Researcher: The target is a stress-response A/B barrel domain-containing protein from Verrucomicrobiota.

Target sequence: MQYPERRFSTIDFLQELGILGQMITHVVVFWLDKPYGENRERLLAATKLLGKIAGADNFRAGVTVPSSRGVVDDSFAVAISMDFADQEAADSYQAHPEHQKFIQEAVKPLVKRFVVYDFGEA

Starting antibody Fv, numbered sequentially along each chain: VH: EVQLVQSGAEVKKPGSSVKVSCKASGGTSNNYVTSWVRQAPGQGLEWMGVIKPILGIINYAQKFQGRVTITADESTSTAYMELSSLRSEDTAVYYCARSESGPHLDISWGQGTLVTVSS VL: NFMLTQPHSVSESPGKTVTISCTRSSGSNGFGDVQWYQQRPGSAPTTVIYDFKNRPSGVPDRFSGSIDSSSNSASLTISGLKTEDEADYYCQSDVSSSWSYVFGGGTKLTVL

This is the structural model for those sequences.
Amino acid sequence: MQYPERRFSTIDFLQELGILGQMITHVVVFWLDKPYGENRERLLAATKLLGKIAGADNFRAGVTVPSSRGVVDDSFAVAISMDFADQEAADSYQAHPEHQKFIQEAVKPLVKRFVVYDFGEA
Amino acid sequence: EVQLVQSGAEVKKPGSSVKVSCKASGGTSNNYVTSWVRQAPGQGLEWMGVIKPILGIINYAQKFQGRVTITADESTSTAYMELSSLRSEDTAVYYCARSESGPHLDISWGQGTLVTVSS
Amino acid sequence: NFMLTQPHSVSESPGKTVTISCTRSSGSNGFGDVQWYQQRPGSAPTTVIYDFKNRPSGVPDRFSGSIDSSSNSASLTISGLKTEDEADYYCQSDVSSSWSYVFGGGTKLTVL
Repeated sequence: MQYPERRFSTIDFLQELGILGQMITHVVVFWLDKPYGENRERLLAATKLLGKIAGADNFRAGVTVPSSRGVVDDSFAVAISMDFADQEAADSYQAHPEHQKFIQEAVKPLVKRFVVYDFGEA
Repeated sequence: EVQLVQSGAEVKKPGSSVKVSCKASGGTSNNYVTSWVRQAPGQGLEWMGVIKPILGIINYAQKFQGRVTITADESTSTAYMELSSLRSEDTAVYYCARSESGPHLDISWGQGTLVTVSS
Repeated sequence: NFMLTQPHSVSESPGKTVTISCTRSSGSNGFGDVQWYQQRPGSAPTTVIYDFKNRPSGVPDRFSGSIDSSSNSASLTISGLKTEDEADYYCQSDVSSSWSYVFGGGTKLTVL
């Protein structure tokens, strides 16, 4: 078994040495007029196509989960998360034609507002 | 907290144009929406249009389509509304309102700009 | 597009409670994108409710908002009325995908 060769790509090695940037987890939360219905399903389906963009690792998309807890904001419709290996991967994702298509065909016609959270290790 | 300061009052002749500015301070996000709303003397609030710069969205109320232009200058944090072919019924106070996006929707209003259209 | 209908005026005595309605002429249930603005005479509007029920910082908790999904309406309720609450109140909404905002006609609240 060639375990070390499989686990130590050039990018992995440079990240371990601190030469490349740190992994970025990218979270987006979308609001619609209401958190259910046909437009929610359209947006959710469109977001799942974003997960096919190279470099968008561990992609997840879902809908709000209703809660009686006051600290839980369940007023949004759809949320997504994904991981980028570094800022360069994040920038490539943002510039990708499929991401631009998502903005034009889903965000502009459906989304009332959205918020982005990017986080990583300190 | 975001504060909005608008340009000063203007007196205009029918057929001319006016350009009102709205400068934001205290906001650091580019994820915002600016709306323009006017209020004729003794009347209610009337929406004119909206801009969301990071998405390239600009939309106008149909009543003003063809006469209104809304722009934003990100380098100066200033939004603009220009209304052309002015008539006496365009006499109003013109407001900007800016919404910062987030889990809590923060909405700020400018102080208003009186535009008087008279011969 | 839709219209937002408010009563033209309401009045009530200090210490009492008033409710101002905002009815959407068409659209689906879940009338959740509703803002309420207060405008005192000679002043710019200020926000008292956003997203149908939330108060901005500094707004007293005697201001509350609600929706009724079955009647396509929103309400602003002001309890413990004070004379400084005398103002015009506007509801505003944007039904998603339009980027078009709609204001109600406004309600003049008189506190006697």

Modeller: Every structure and every effect on binding here is computed rather than measured.

Researcher: The first round is heavy-chain L105P. The leucine rests against target R113. What does proline do?

Modeller: The modelled interaction gets stronger, making this the running best. Proline keeps that contact, while heavy-chain S101 gains a hydrogen bond to the target F114 backbone and heavy-chain P103 settles against target W31. Proline's rigidity probably holds the loop in a helpful shape.

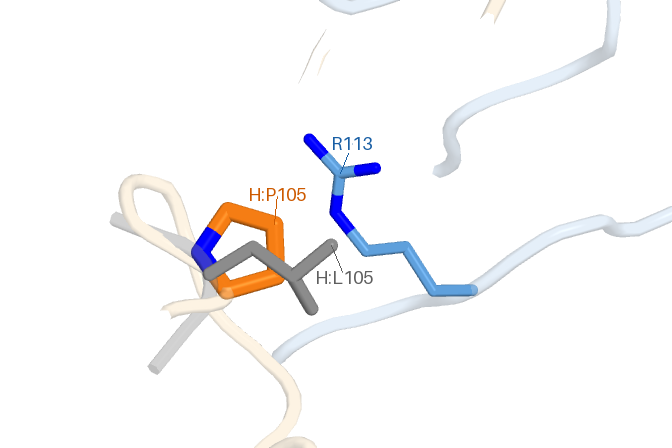
Heavy-chain L105P beside target R113, with the old side chain gray, the new one orange and target residues blue. Each close-up shows one of several predicted models, with close polar atoms joined by dashes; the text goes by what most predictions agree on, which may be fewer bonds.

Researcher: What about light-chain N29V+S96K? N29 has no regular partner, while S96 hydrogen-bonds to target D33.

Modeller: The modelled interaction gets much weaker, and the antibody cannot be placed reliably. Losing serine's hydrogen bonds may matter, but the two mutations are not separated.

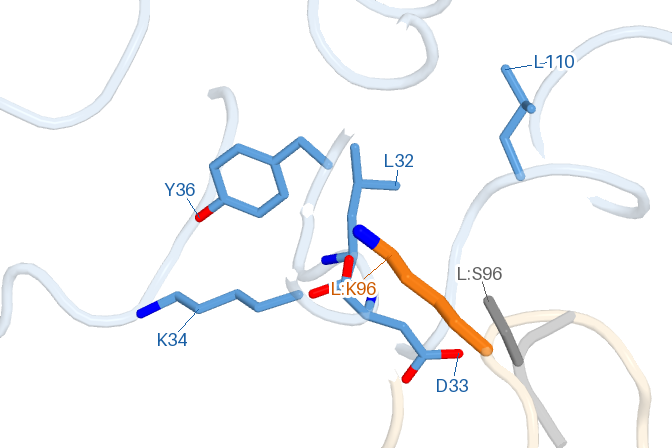
Light-chain S96K, overlaid on the earlier pose, near target D33, K34 and Y36.

Researcher: Heavy-chain G102 makes a backbone hydrogen bond to target R113. How does G102K fare?

Modeller: It leaves the modelled interaction far weaker, with no dependable binding geometry. The loop may need glycine's small size or backbone freedom to lie along this target strand.

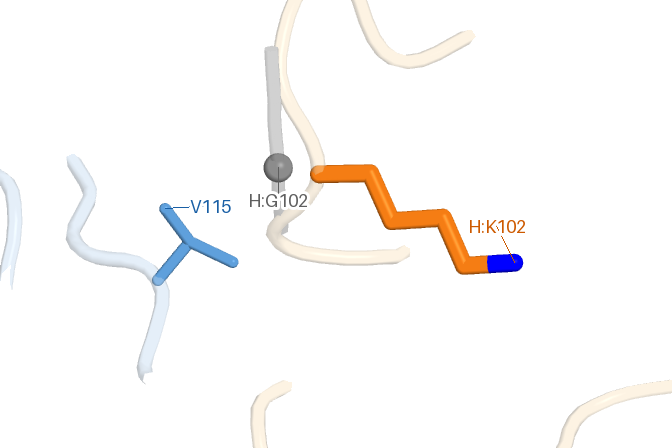
Heavy-chain G102K beside target V115.

Researcher: Next is heavy-chain S101N + light-chain D33K. The serine bonds to the target F114 backbone. The aspartate forms a salt bridge with target K112, though it also sits near the target's own D33.

Modeller: Together they make the modelled interaction weaker. Asparagine leans on target R113 instead of making the backbone bond, and lysine still touches target K112 but without a salt bridge. Putting two positive charges together is a plausible cost, though either mutation could contribute.

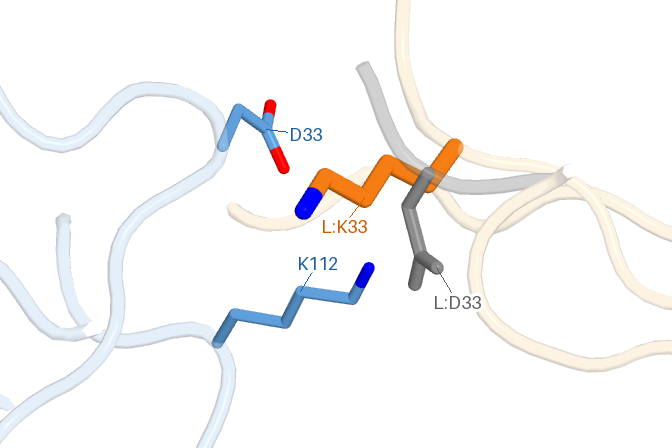
Light-chain D33K with target D33 and K112.

Researcher: And heavy-chain S101Y + light-chain N29E, replacing that same hydrogen-bonding serine and the unengaged asparagine?

Modeller: The modelled interaction becomes much weaker. Tyrosine lies against target V115 and bonds to the target V116 backbone, while glutamate forms a salt bridge with target K34. These attractive contacts do not explain the loss; perhaps the bulky ring disturbs the heavy-chain loop.

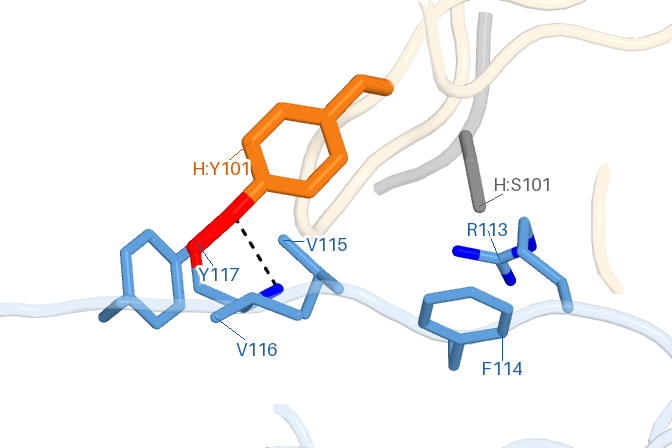
Heavy-chain S101Y alongside target R113 through Y117.

Researcher: In the running best, light-chain D94 only grazes target D33, and light-chain W99 brushes target K108, V111 and K112. What happens with D94R+W99Y?

Modeller: A far weaker modelled interaction results. No trustworthy pose emerges, so the new contacts are unknown, and neither mutation can be singled out.

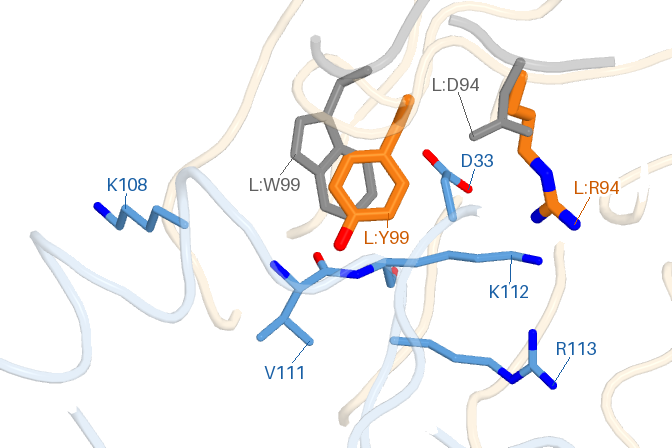
Light-chain D94R+W99Y, overlaid on the earlier pose, near target D33, K108, V111 and K112.

Researcher: Heavy-chain L55 nestles against target V107 and F114, and its backbone bonds to target K108. What does L55V do?

Modeller: The modelled interaction gets much weaker, and the antibody's placement becomes uncertain. Valine is still hydrophobic, but it is shorter and branches nearer the backbone, so it probably fits this patch poorly.

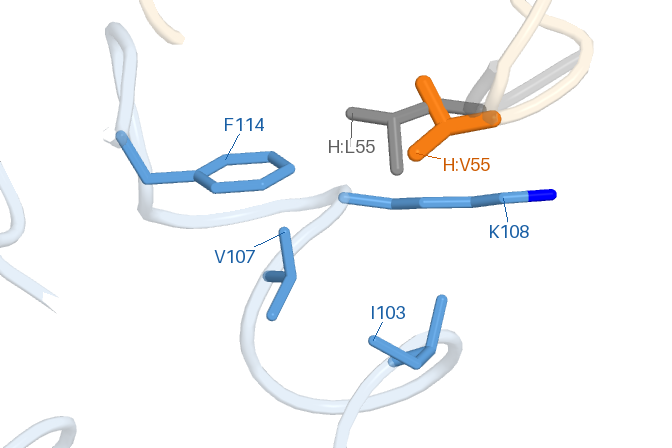
Heavy-chain L55V, overlaid on the earlier pose, with target I103, V107, K108 and F114.

Researcher: How about light-chain S28T, where serine makes no lasting target contact?

Modeller: The modelled interaction is essentially unchanged. Threonine does not engage the target either, which likely explains it. The running best still carries only heavy-chain L105P.

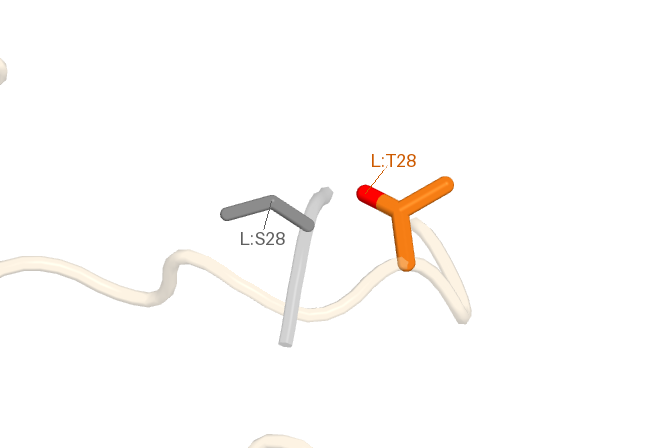
Light-chain S28T, with the old binder overlaid on the new pose and no target residue near enough to draw.

Researcher: Then comes heavy-chain S99E+S101G. S99 has no consistent partner, and S101 has its bond to the target F114 backbone.

Modeller: The modelled interaction gets stronger, and both mutations join the running best. Glutamate just reaches target R113, while glycine gives up the hydrogen bond. Attraction to the arginine or a more relaxed loop might outweigh that loss, but the contacts do not settle it.

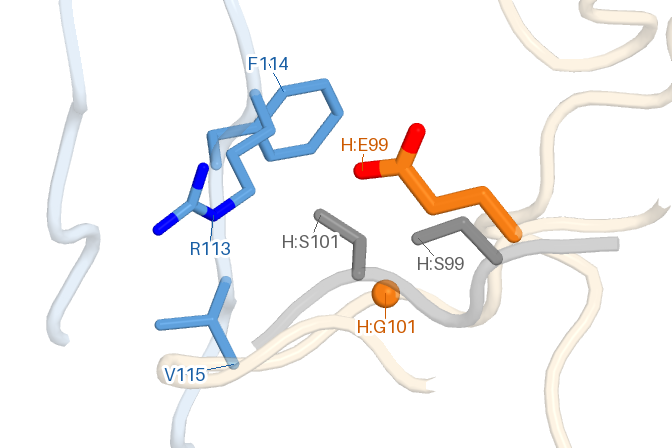
Heavy-chain S99E+S101G near target R113, F114 and V115.

Researcher: Heavy-chain P103 sits against target W31 and makes a backbone hydrogen bond to target R113. What follows from P103D?

Modeller: The modelled interaction turns far weaker. Aspartate still meets target W31, but the backbone bond is gone and its charge lies near target D73. Repulsion and the loss of proline's rigid, nonpolar ring probably both hurt.

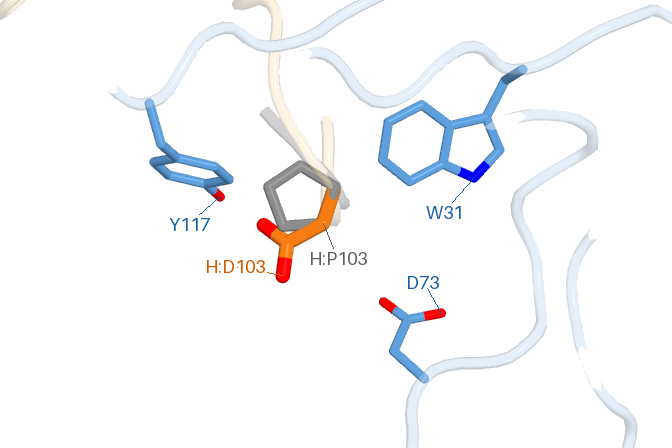
Heavy-chain P103D among target W31, D73 and Y117.

Researcher: What of heavy-chain L55M, at the leucine that contacts target V107, F114 and K108?

Modeller: This makes the modelled interaction much weaker, leaving no reliable pose to inspect. Methionine is hydrophobic but unbranched and flexible. Taken with valine, it suggests that shape matters here as well as hydrophobicity.

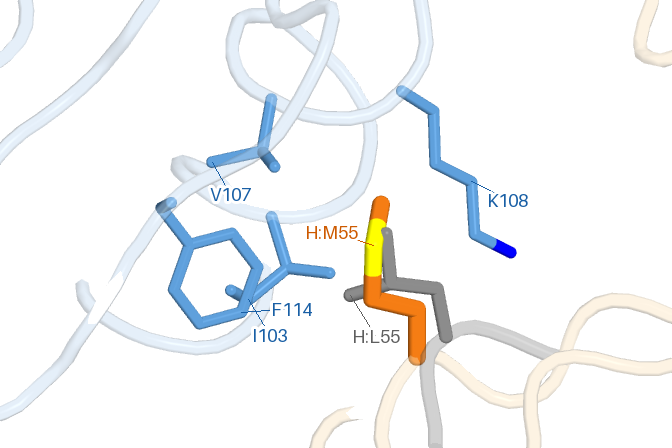
Heavy-chain L55M with target I103, V107, K108 and F114.

Researcher: The next round is light-chain F52D+D94R. F52 has no stable contact, and D94 now lies near the similarly charged target D33.

Modeller: With this pair the modelled interaction gets stronger, and both enter the running best. Light-chain D52 forms a salt bridge with target K34, and light-chain R94 forms another with target D33. Light-chain D33 also gains a hydrogen bond to target Y36. Matching the neighbouring charges on this target loop is the likely benefit, though neither mutation earns the credit alone.

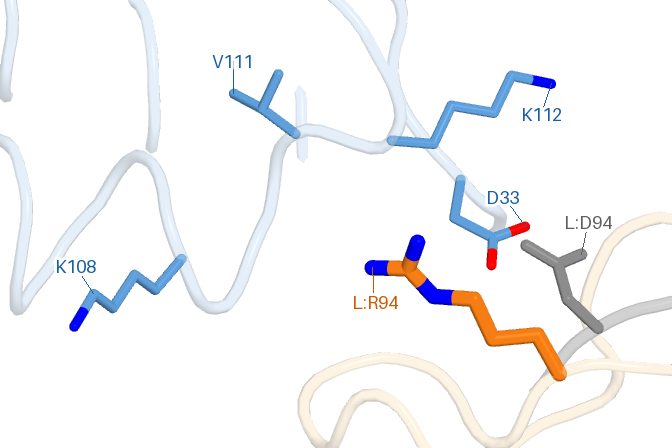
Light-chain D94R with target D33, K108, V111 and K112.

Researcher: Light-chain W99 now hydrogen-bonds to the target K108 backbone. What does W99Y do by itself?

Modeller: The modelled interaction stays about the same, and the running best keeps tryptophan. Tyrosine bonds to the backbone of target V111 and K112 instead, apparently an even trade. This variant contains light-chain D94R+W99Y, which fared badly earlier, so that pair's effect seems to depend on the surrounding sequence.

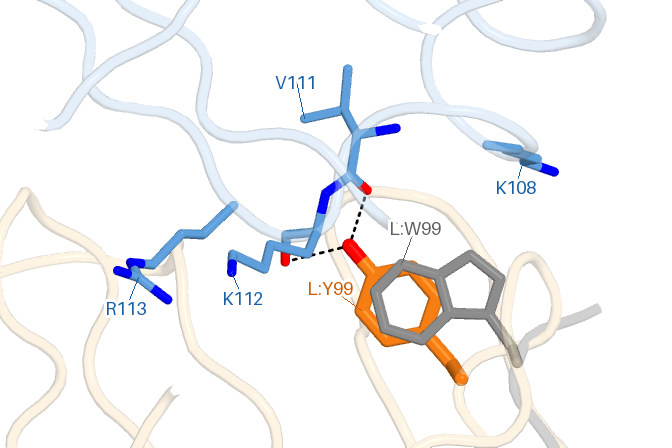
Light-chain W99Y near target K108, V111, K112 and R113.

Researcher: Heavy-chain L55 currently touches target I103, V107 and F114, with its backbone bond to target K108. How does L55G compare?

Modeller: The modelled interaction is far weaker. Glycine only skims target K108. Heavy-chain I54 comes against target F114 and light-chain W99 against target K112, but these apparently cannot replace leucine's fit in the hydrophobic patch.

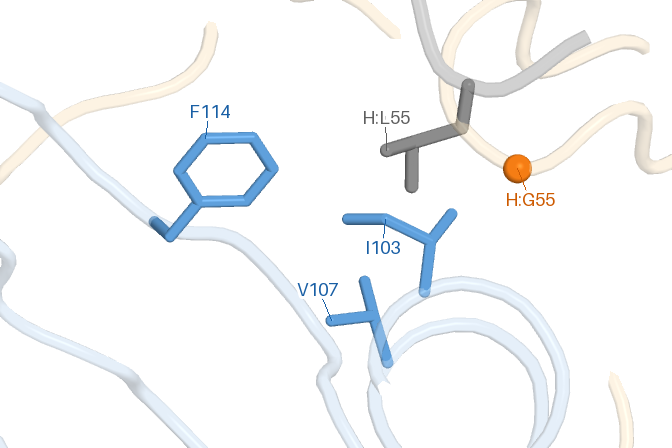
Heavy-chain L55G facing target I103, V107 and F114.

Researcher: And light-chain G32R, where glycine makes only glancing contact with target K34?

Modeller: The modelled interaction gets weaker. Arginine presses against target K34, while light-chain D52 loses its salt bridge to that lysine and light-chain D33 loses its bond to target Y36. The large, positive side chain probably disrupts this polar network.

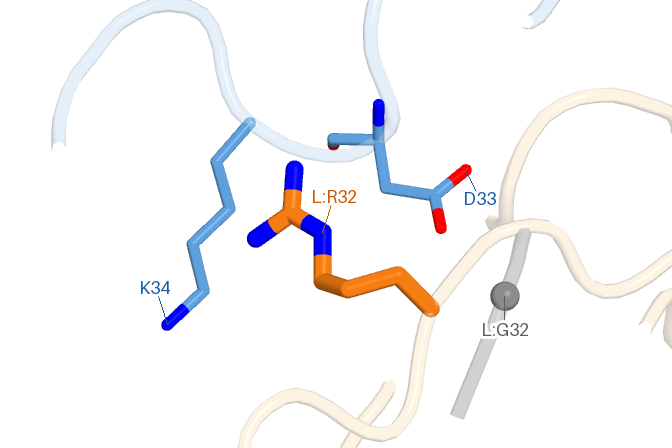
Light-chain G32R near target D33 and K34, with the old binder overlaid on the new pose.

Researcher: Which design ranks highest overall?

Modeller: The one with heavy-chain S99E+S101G+L105P and light-chain F52D+D94R. Its modelled interaction is much stronger than the starting design's, and its interface is predicted with confidence.

Final sequence: VH: EVQLVQSGAEVKKPGSSVKVSCKASGGTSNNYVTSWVRQAPGQGLEWMGVIKPILGIINYAQKFQGRVTITADESTSTAYMELSSLRSEDTAVYYCAREEGGPHPDISWGQGTLVTVSS VL: NFMLTQPHSVSESPGKTVTISCTRSSGSNGFGDVQWYQQRPGSAPTTVIYDDKNRPSGVPDRFSGSIDSSSNSASLTISGLKTEDEADYYCQSRVSSSWSYVFGGGTKLTVL

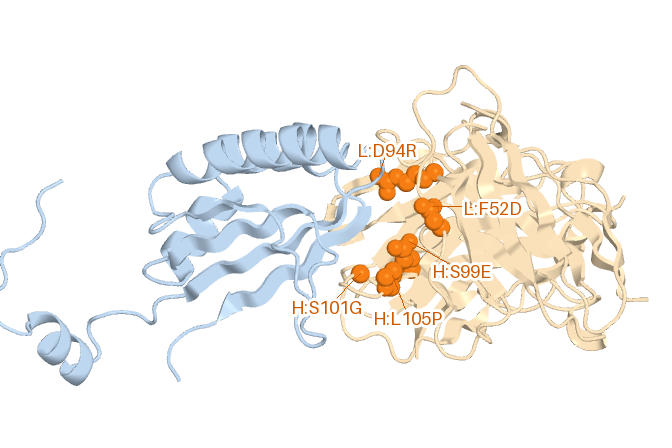
The final complex, with the target pale blue, the binder pale orange and side chains that differ from the start as orange spheres.

Researcher: What does this target want from a binder?

Modeller: The predictions favor leucine at heavy-chain 55, fitted against target I103, V107 and F114, with heavy-chain I57 against target K108. Along the target strand, heavy-chain N31 bonds to the F114 backbone and heavy-chain G102 to R113. Prolines at heavy-chain 103 and 105 suit target W31 and R113 respectively, and heavy-chain E99 and G101 are favored as a pair.

On the light chain, they favor complementary charges: aspartates at 33 and 51 for target K112, the latter also reaching target R113, aspartate at 52 for target K34, and arginine at 94 for target D33. In that setting, light-chain 99 accepts tryptophan or tyrosine, both aromatic hydrogen-bond donors.

They disfavor shrinking or reshaping heavy-chain L55, lysine at heavy-chain 102, aspartate at heavy-chain 103 near target D73, and arginine at light-chain 32. Larger residues at heavy-chain 101 and lysine at light-chain 33 or 96 also look unfavorable, though that evidence comes only from paired mutations.